A binder for the allergen Asp f 15 faces a surface of mixed chemistry. Exposed acidic side chains lie close to arginines, with a tryptophan and small nonpolar patches among them, so a charge that suits one neighbor may repel the next. All structures and binding effects described here are computed, and none has been measured.

The target sequence is MLSSLLTILTLSSSTLSMPLASPQAAASQTISVSYDERYDQGTSSLTTVSCSDGTNGLITQGYSNFESLPNFPLIGGAPTVEDWNSPNCGKCYQLHYQNGKVNKTINVLAVDSAVGSFNLGLQALNQLTGGNAQQLGRVDATYTEVEASECGI

The starting design, a 66-residue minibinder, is QLPYTLEELRELYRRYRRDYDYYFIPPGPDPDFRPGPGGLSPEQREEFMERFYAIRRALRAAKRAQ

Predicted complex (target, then binder):
């Protein structure tokens, strides 16, 4: 009885105390990612998206249209942007897609809201899927927030 | 004063955004996001977009008033 308790304590503490893992990464999440060719239209005004004016908007930061954004065409709607002027406007998300031989990572700038998914331009989803965006239509990927500078903001 | 609370407008916006994905974004492998039986006509798309932008404007006004 006491010997079993002592073995449990030694097993649980000393032999497992040295993880080899790198620094703790932010938890990644699985999400659906689709495309909308409107995000590829560089001349489109930021007035058409949720991250427009307001304290957190991209117009307020000095941008006017999609191509004025440093990360264009890697922009789109993010599931974290609830609606107009979300605190998550202008955040940078790293998406990772793997399926078979395709293994791609891209950084996308959140400019718009989306419901339960990311919604990117066709160019961006092609970069994520190795040129297969139109055949796939929508994919599962993982995402995590990264520093805004990773999207040029 | 707006006739709707901010949360009511957010819920309305979420529904219209989901309908946008259903009618305008191509299907993917996820069966829960398959397109409807047909696309909207040009006139129906215009009407949908007018309603969608009206909801967006109301949301903006409600949040600005906070």
């Amino acid at each position: 009885m006491l010997s079993s308790l002592l073995t449990i304590l030694t097993l649980s503490s000393s032999t497992l105390s040295m993880p080899l893992a790198s620094p703790q990464a932010a938890a990644s999440q699985t999400i659906s990612v689709s495309y909308d060719e409107r995000y590829d239209q560089g001349t489109s005004s930021l007035t058409t998206v949720s991250c427009s004016d307001g304290t957190n908007g991209l117009i307020t930061q000095g941008y006017s249209n999609f191509e004025s954004l440093p990360n264009f065409p890697l922009i789109g709607g993010a599931p974290t942007v609830e609606d107009w002027n979300s605190p998550n406007c202008g955040k940078c998300y790293q998406l990772h897609y793997q399926n078979g031989k395709v293994n791609k990572t891209i950084n996308v700038l959140a400019v718009d809201s989306a419901v339960g998914s990311f919604n990117l331009g066709l160019q961006a989803l092609n970069q994520l899927t190795g040129g297969n965006a139109q055949q796939l239509g929508r994919v599962d990927a993982t995402y995590t927030e990264v520093e805004a500078s990773e999207c040029g903001i | 004063q707006l006739p709707y609370t901010l949360e009511e407008l957010r819920e309305l916006y979420r529904r219209y955004r989901r309908d946008y994905d259903y009618y305008f974004i191509p299907p993917g492998p996820d069966p829960d996001f398959r397109p409807g039986p047909g696309g909207l006509s040009p006139e129906q798309r215009e009407e949908f977009m007018e309603r969608f932008y009206a909801i967006r404007r109301a949301l903006r006004a409600a949040k600005r008033a906070q």

The binder meets the target with two helices and the loop between them. On helix 1, R10 pairs with the target's E82 and D83, Y13 and R17 reach its S113, and Y20 hydrogen-bonds to its D36 and R38. The loop lies against the target's Y35, N119 and R138. On helix 2, R56, R60, K63 and R64 address the target's acids and W84. Each step is compared with the reference, the best design so far, which at first is this starting design.

The first step, Y13->N/P27->L/K63->H, is expected to hurt binding. In the reference, Y13 rests against the target's D83 and hydrogen-bonds to S113, while K63 forms a salt bridge with D83 and holds W84 by both its side chain and its backbone. Loop residue P27 only grazes the target's R138. The variant cannot be placed reliably. Shorter, largely neutral side chains at 13 and 63 plausibly loosen the hold around D83, though the swaps cannot be judged separately.

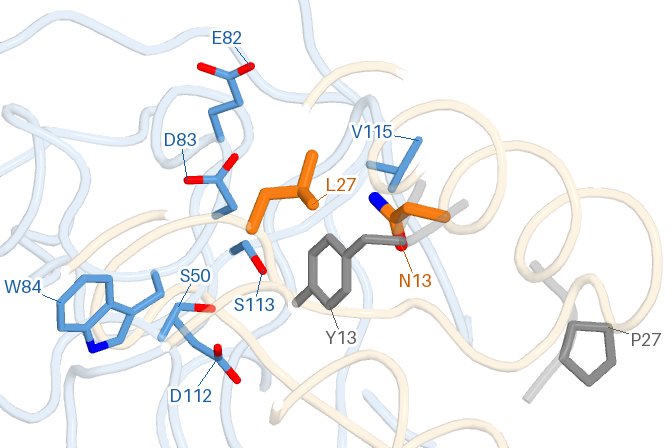
Y13->N and P27->L laid onto the reference pose near the target's D83, W84 and S113, with old side chains gray, new ones orange and target residues blue. Each close-up shows one of several predicted models, with close polar atoms joined by dashes; the discussion ignores those that don't recur across predictions.

With R18->Y/P26->E/L59->K, computed binding goes down. The binder's R18 sits at the edge of the target's V115, P26 lies against its Y35, and L59 on helix 2 leans on its D83. No dependable pose emerges for the variant. Proline both stiffens a loop and offers a nonpolar face to an aromatic ring, so losing it is one possible cost.

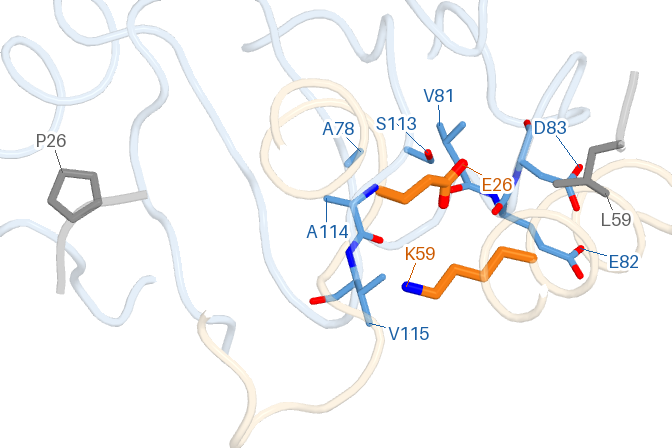
L59->K and P26->E laid onto the reference pose, with the target's E82, D83 and V115.

I25->S/L59->K/R64->Q leaves computed binding about level, and the reference stays. In the loop, S25 gives up isoleucine's contact with the target's N119 and merely brushes R138. Q64 stays against the target's W84 but loses the salt bridge to D53. K59 keeps the contact with D83 and adds a hydrogen bond to the E82 backbone. The pose also shifts: the binder's Y13 leaves D83 and S113 for V115, and its R17 moves away from the target's R38. Gains and losses may be cancelling.

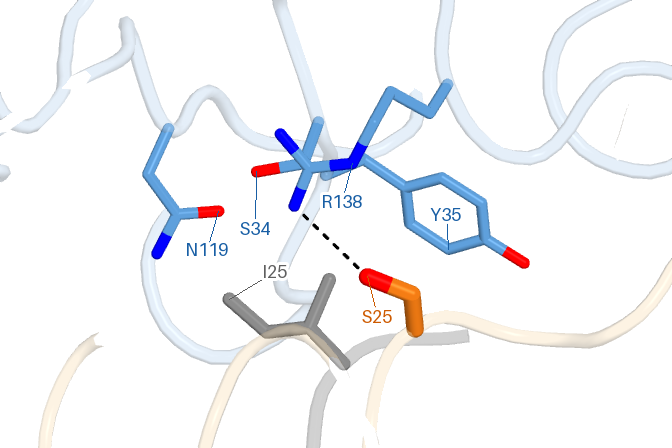
I25->S with the target's S34, Y35, N119 and R138.

The single swap L59->Y is computed to be unfavorable. Leucine fits against the target's D83, whereas the tyrosine variant has no trustworthy placement. A broad, rigid ring may be hard to accommodate where the flexible lysine of the previous step found room.

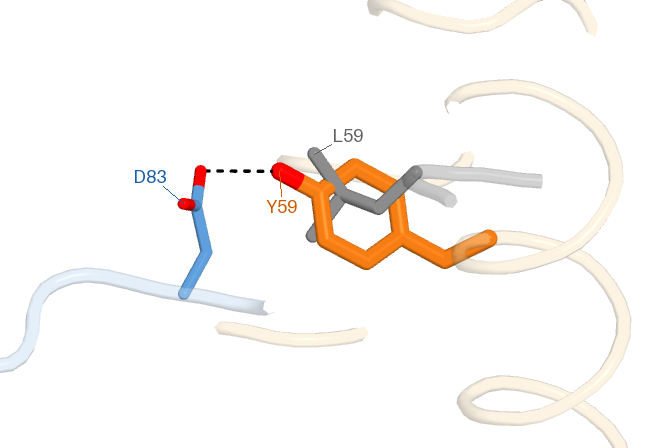
L59->Y beside the target's D83.

F33->Y is expected to help, and it becomes part of the reference. The phenylalanine in the binder's loop lies against the target's R138, yet the tyrosine makes no lasting contact with the target. The contacts therefore do not explain the gain. The added hydroxyl might suit an exposed position or alter how the loop settles.

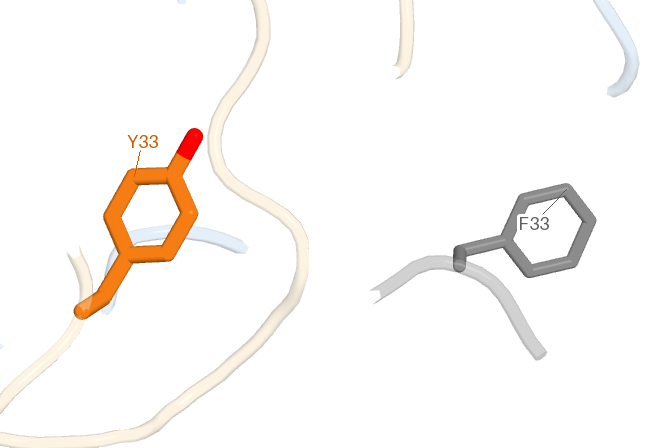
F33->Y with the old binder laid onto the new pose and no target residue near enough to draw.

Computed binding falls sharply with R17->M/R56->S/L59->H, and the pose becomes uncertain. The binder's R17 hydrogen-bonds to the target's S113 backbone and covers V115, although it sits near the like charge of R38. R56 donates a hydrogen bond to the target's T48 backbone, which serine is probably too short to reach, and L59 supports the contact with D83. Both helices change at once, so the loss cannot be assigned to either.

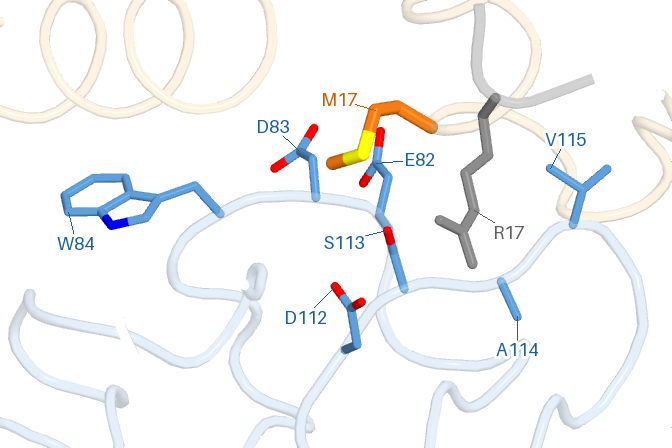
R17->M laid onto the reference pose near the target's S113, A114 and V115.

P29->T ranks worse. This loop proline only skims the target's L136 and R138, yet the variant has no reliable pose. So light a contact hardly accounts for the result. Proline restricts backbone rotation, and its value here may lie in shaping the loop.

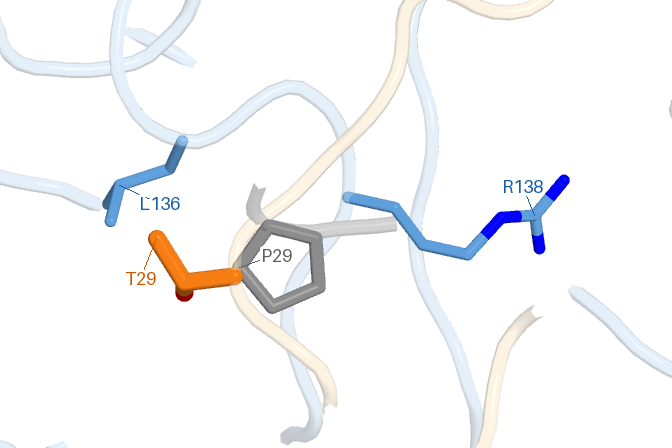
P29->T next to the target's L136 and R138.

Y13->F/L59->G/R60->E is computed to be strongly unfavorable, with no convincing placement. Phenylalanine lacks the hydroxyl that Y13 offers the target's S113. Glycine removes the side chain resting on the target's D83 and tends to destabilize helices. R60 pairs with the target's D53 and lies along W84, so glutamate there would turn an attraction into a repulsion. Any of these could contribute.

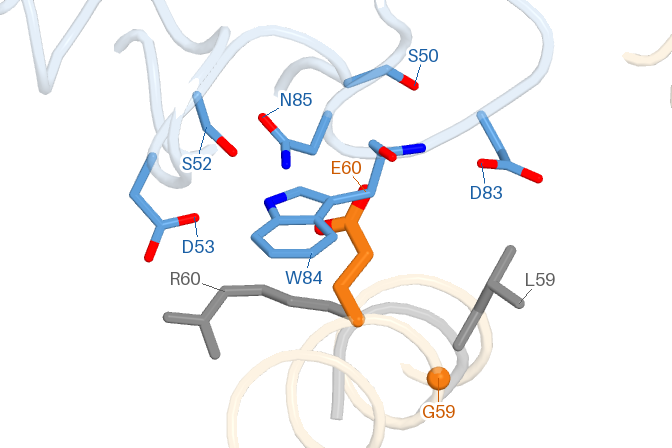
R60->E and L59->G laid onto the reference pose, with the target's D53, D83 and W84.

For Y20->H/I25->V/L59->Y, the model ranks the variant far worse and cannot settle its position. The binder's Y20 hydrogen-bonds to the target's D36 and R38, while I25 nestles against D36 and N119. Both replacements are shorter and may fall short of these partners. Tyrosine at 59 was already unfavorable alone, so the cost of the other swaps is unclear.

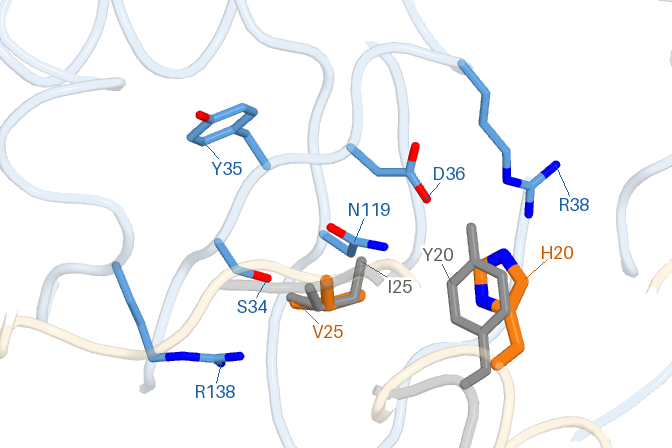
I25->V and Y20->H around the target's D36, R38 and N119.

P26->T/R60->I/R64->M is expected to hurt greatly. In the reference, P26 sits against the target's Y35 and G137, and its backbone hydrogen-bonds to S34 and R138. R60 and R64 each pair with the target's D53 while lying against W84. The variant's pose is unresolved. Isoleucine and methionine could cover a tryptophan, but neither can pair with an aspartate, and arginine does both.

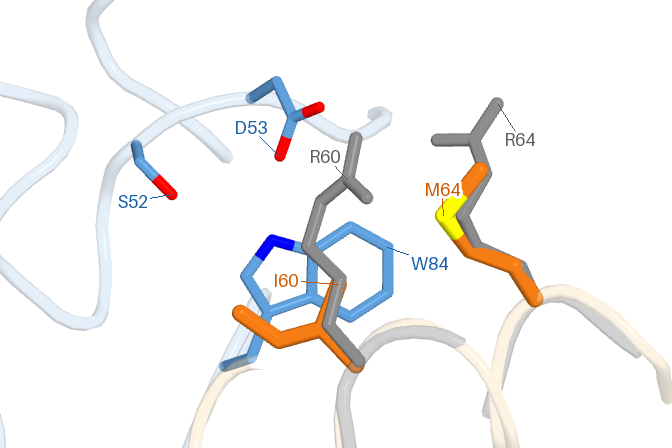
R60->I and R64->M laid onto the reference pose beside the target's D53 and W84.

R14->E alone sends computed binding steeply down and leaves no credible pose. On helix 1, R14 makes only glancing contact with the target's E82. Charges act over a distance, however, and a glutamate facing E82 and the neighboring D83 probably replaces attraction with repulsion.

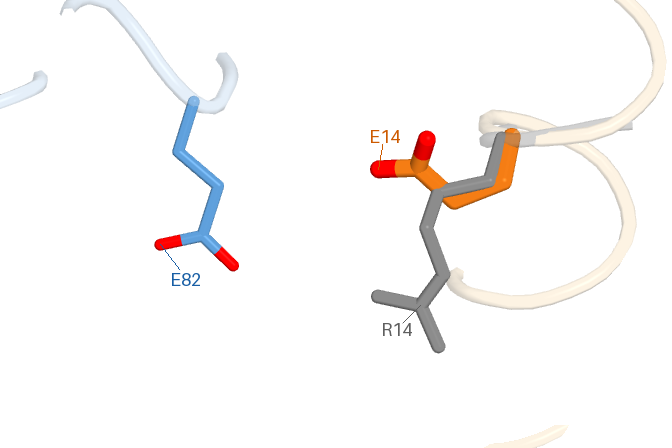
R14->E laid onto the reference pose near the target's E82.

R17->L/D30->N/R57->Q ranks far better, and all three swaps are carried forward. L17 lies against the target's S113 and V115 without arginine's positive charge near R38. That relief plausibly outweighs the loss of the hydrogen bonds that R17 and Y13 made to S113. In the loop, N30 still just reaches the target's Q135, and position 57 on helix 2 has no stable contact before or after. Leucine offers the clearest explanation, but it is not tested alone, and methionine removed the same charge in a combination that fared poorly.

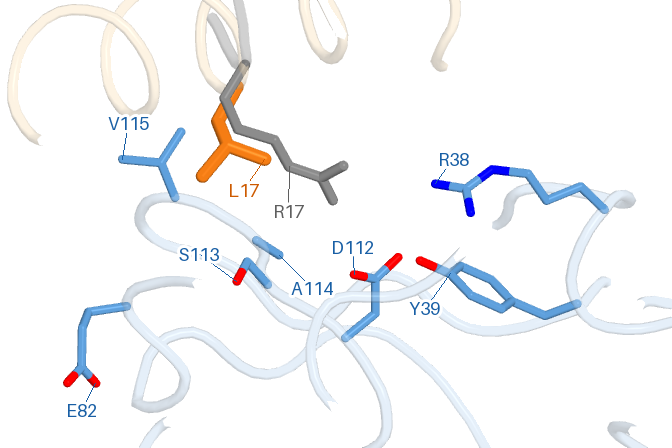
R17->L among the target's R38, S113 and V115.

The combination R18->L/D21->S/P26->D is computed to be unfavorable. L18 preserves arginine's contact with the target's V115. S21, on helix 1, loses the salt bridge that aspartate makes with the target's R138. D26 keeps the backbone hydrogen bond to R138 and the contact with G137, but no longer covers Y35. The lost ion pair and ring contact are the likeliest costs.

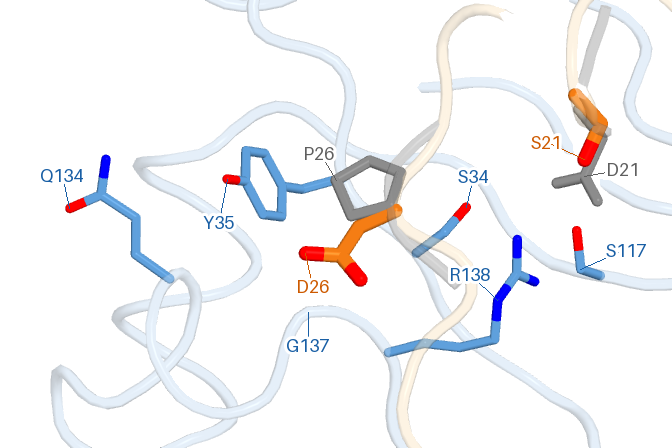
P26->D and D21->S with the target's Y35, G137 and R138.

Computed binding also goes down with R14->N/P29->R/N30->S. N14 remains marginal, brushing the target's E82 instead of V115, and S30 loses touch with Q135. R29 gains hydrogen bonds to the backbone of the target's Q135 and L136, and rests against L136. Meanwhile, the binder's P26 loses its hold on G137 and R138. New contacts in one part of a loop may come at the expense of another, in keeping with a shaping role for P29.

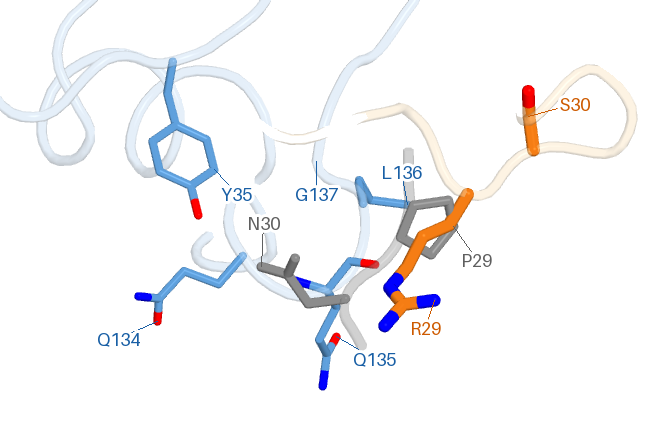
P29->R and N30->S near the target's Q135, L136 and G137.

L17->A/G28->S/L59->K ranks much worse and cannot be positioned with confidence. Alanine would leave much of the target's S113 and V115 uncovered. G28 passes lightly by the target's L136, G137 and R138, and serine may restrict the loop there. Lysine replaces the leucine against D83, a swap that has appeared in both a level and a losing combination, so its share is uncertain.

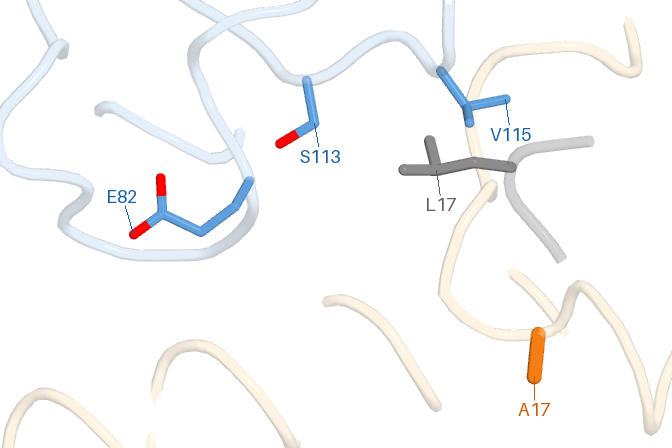
L17->A laid onto the reference pose by the target's E82, S113 and V115.

D32->N/M49->L/Y53->A is expected to help, and this variant becomes the reference. The binder's Y53 on helix 2 only grazes the target's T48, and alanine drops that contact. Position 32 in the loop and position 49 on helix 2 have no persistent target contact in either form. The pose shifts, so the benefit may come from how the binder seats itself, but direct contacts do not explain it.

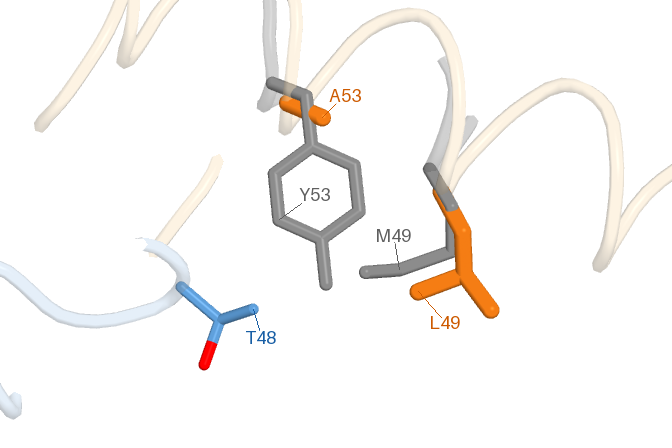
Y53->A and M49->L with the target's T48.

This last design is the best overall, with a confidently predicted interface and computed binding far above the start. It carries R17->L/D30->N/D32->N/F33->Y/M49->L/Y53->A/R57->Q.

Its sequence is QLPYTLEELRELYRRYLRDYDYYFIPPGPNPNYRPGPGGLSPEQREEFLERFAAIRQALRAAKRAQ

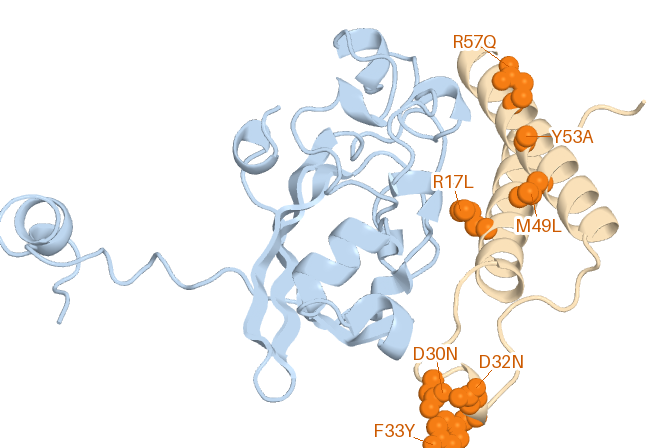
The final complex, with the target pale blue, the binder pale orange and side chains that differ from the start as orange spheres.

The predictions favor a binder that matches charge patch by patch. Toward the target's E82 and D83, they favor long basic side chains at binder positions 10, 14 and 63, with leucine at 59. Arginines at 60 and 64 serve the target's D53 and W84 together, although losing the charge at 64 was tolerated in one combination, and R56 reaches the T48 backbone. Near the target's arginines the preference changes: leucine at 17 lies on S113 without opposing R38, Y20 bridges D36 and R38, and D21 pairs with R138. The binder's Y13, R18, I25 and P26 supply close surface contact, and its P29 probably shapes the loop.

The predictions argue against an acid at 14 or a tyrosine at 59 and, less directly, against stripping the basic face of helix 2, replacing P26 or shrinking L17 to alanine. They also favor tyrosine at 33, which lacks a steady target contact, so a swap is best judged by its computed effect on the whole complex.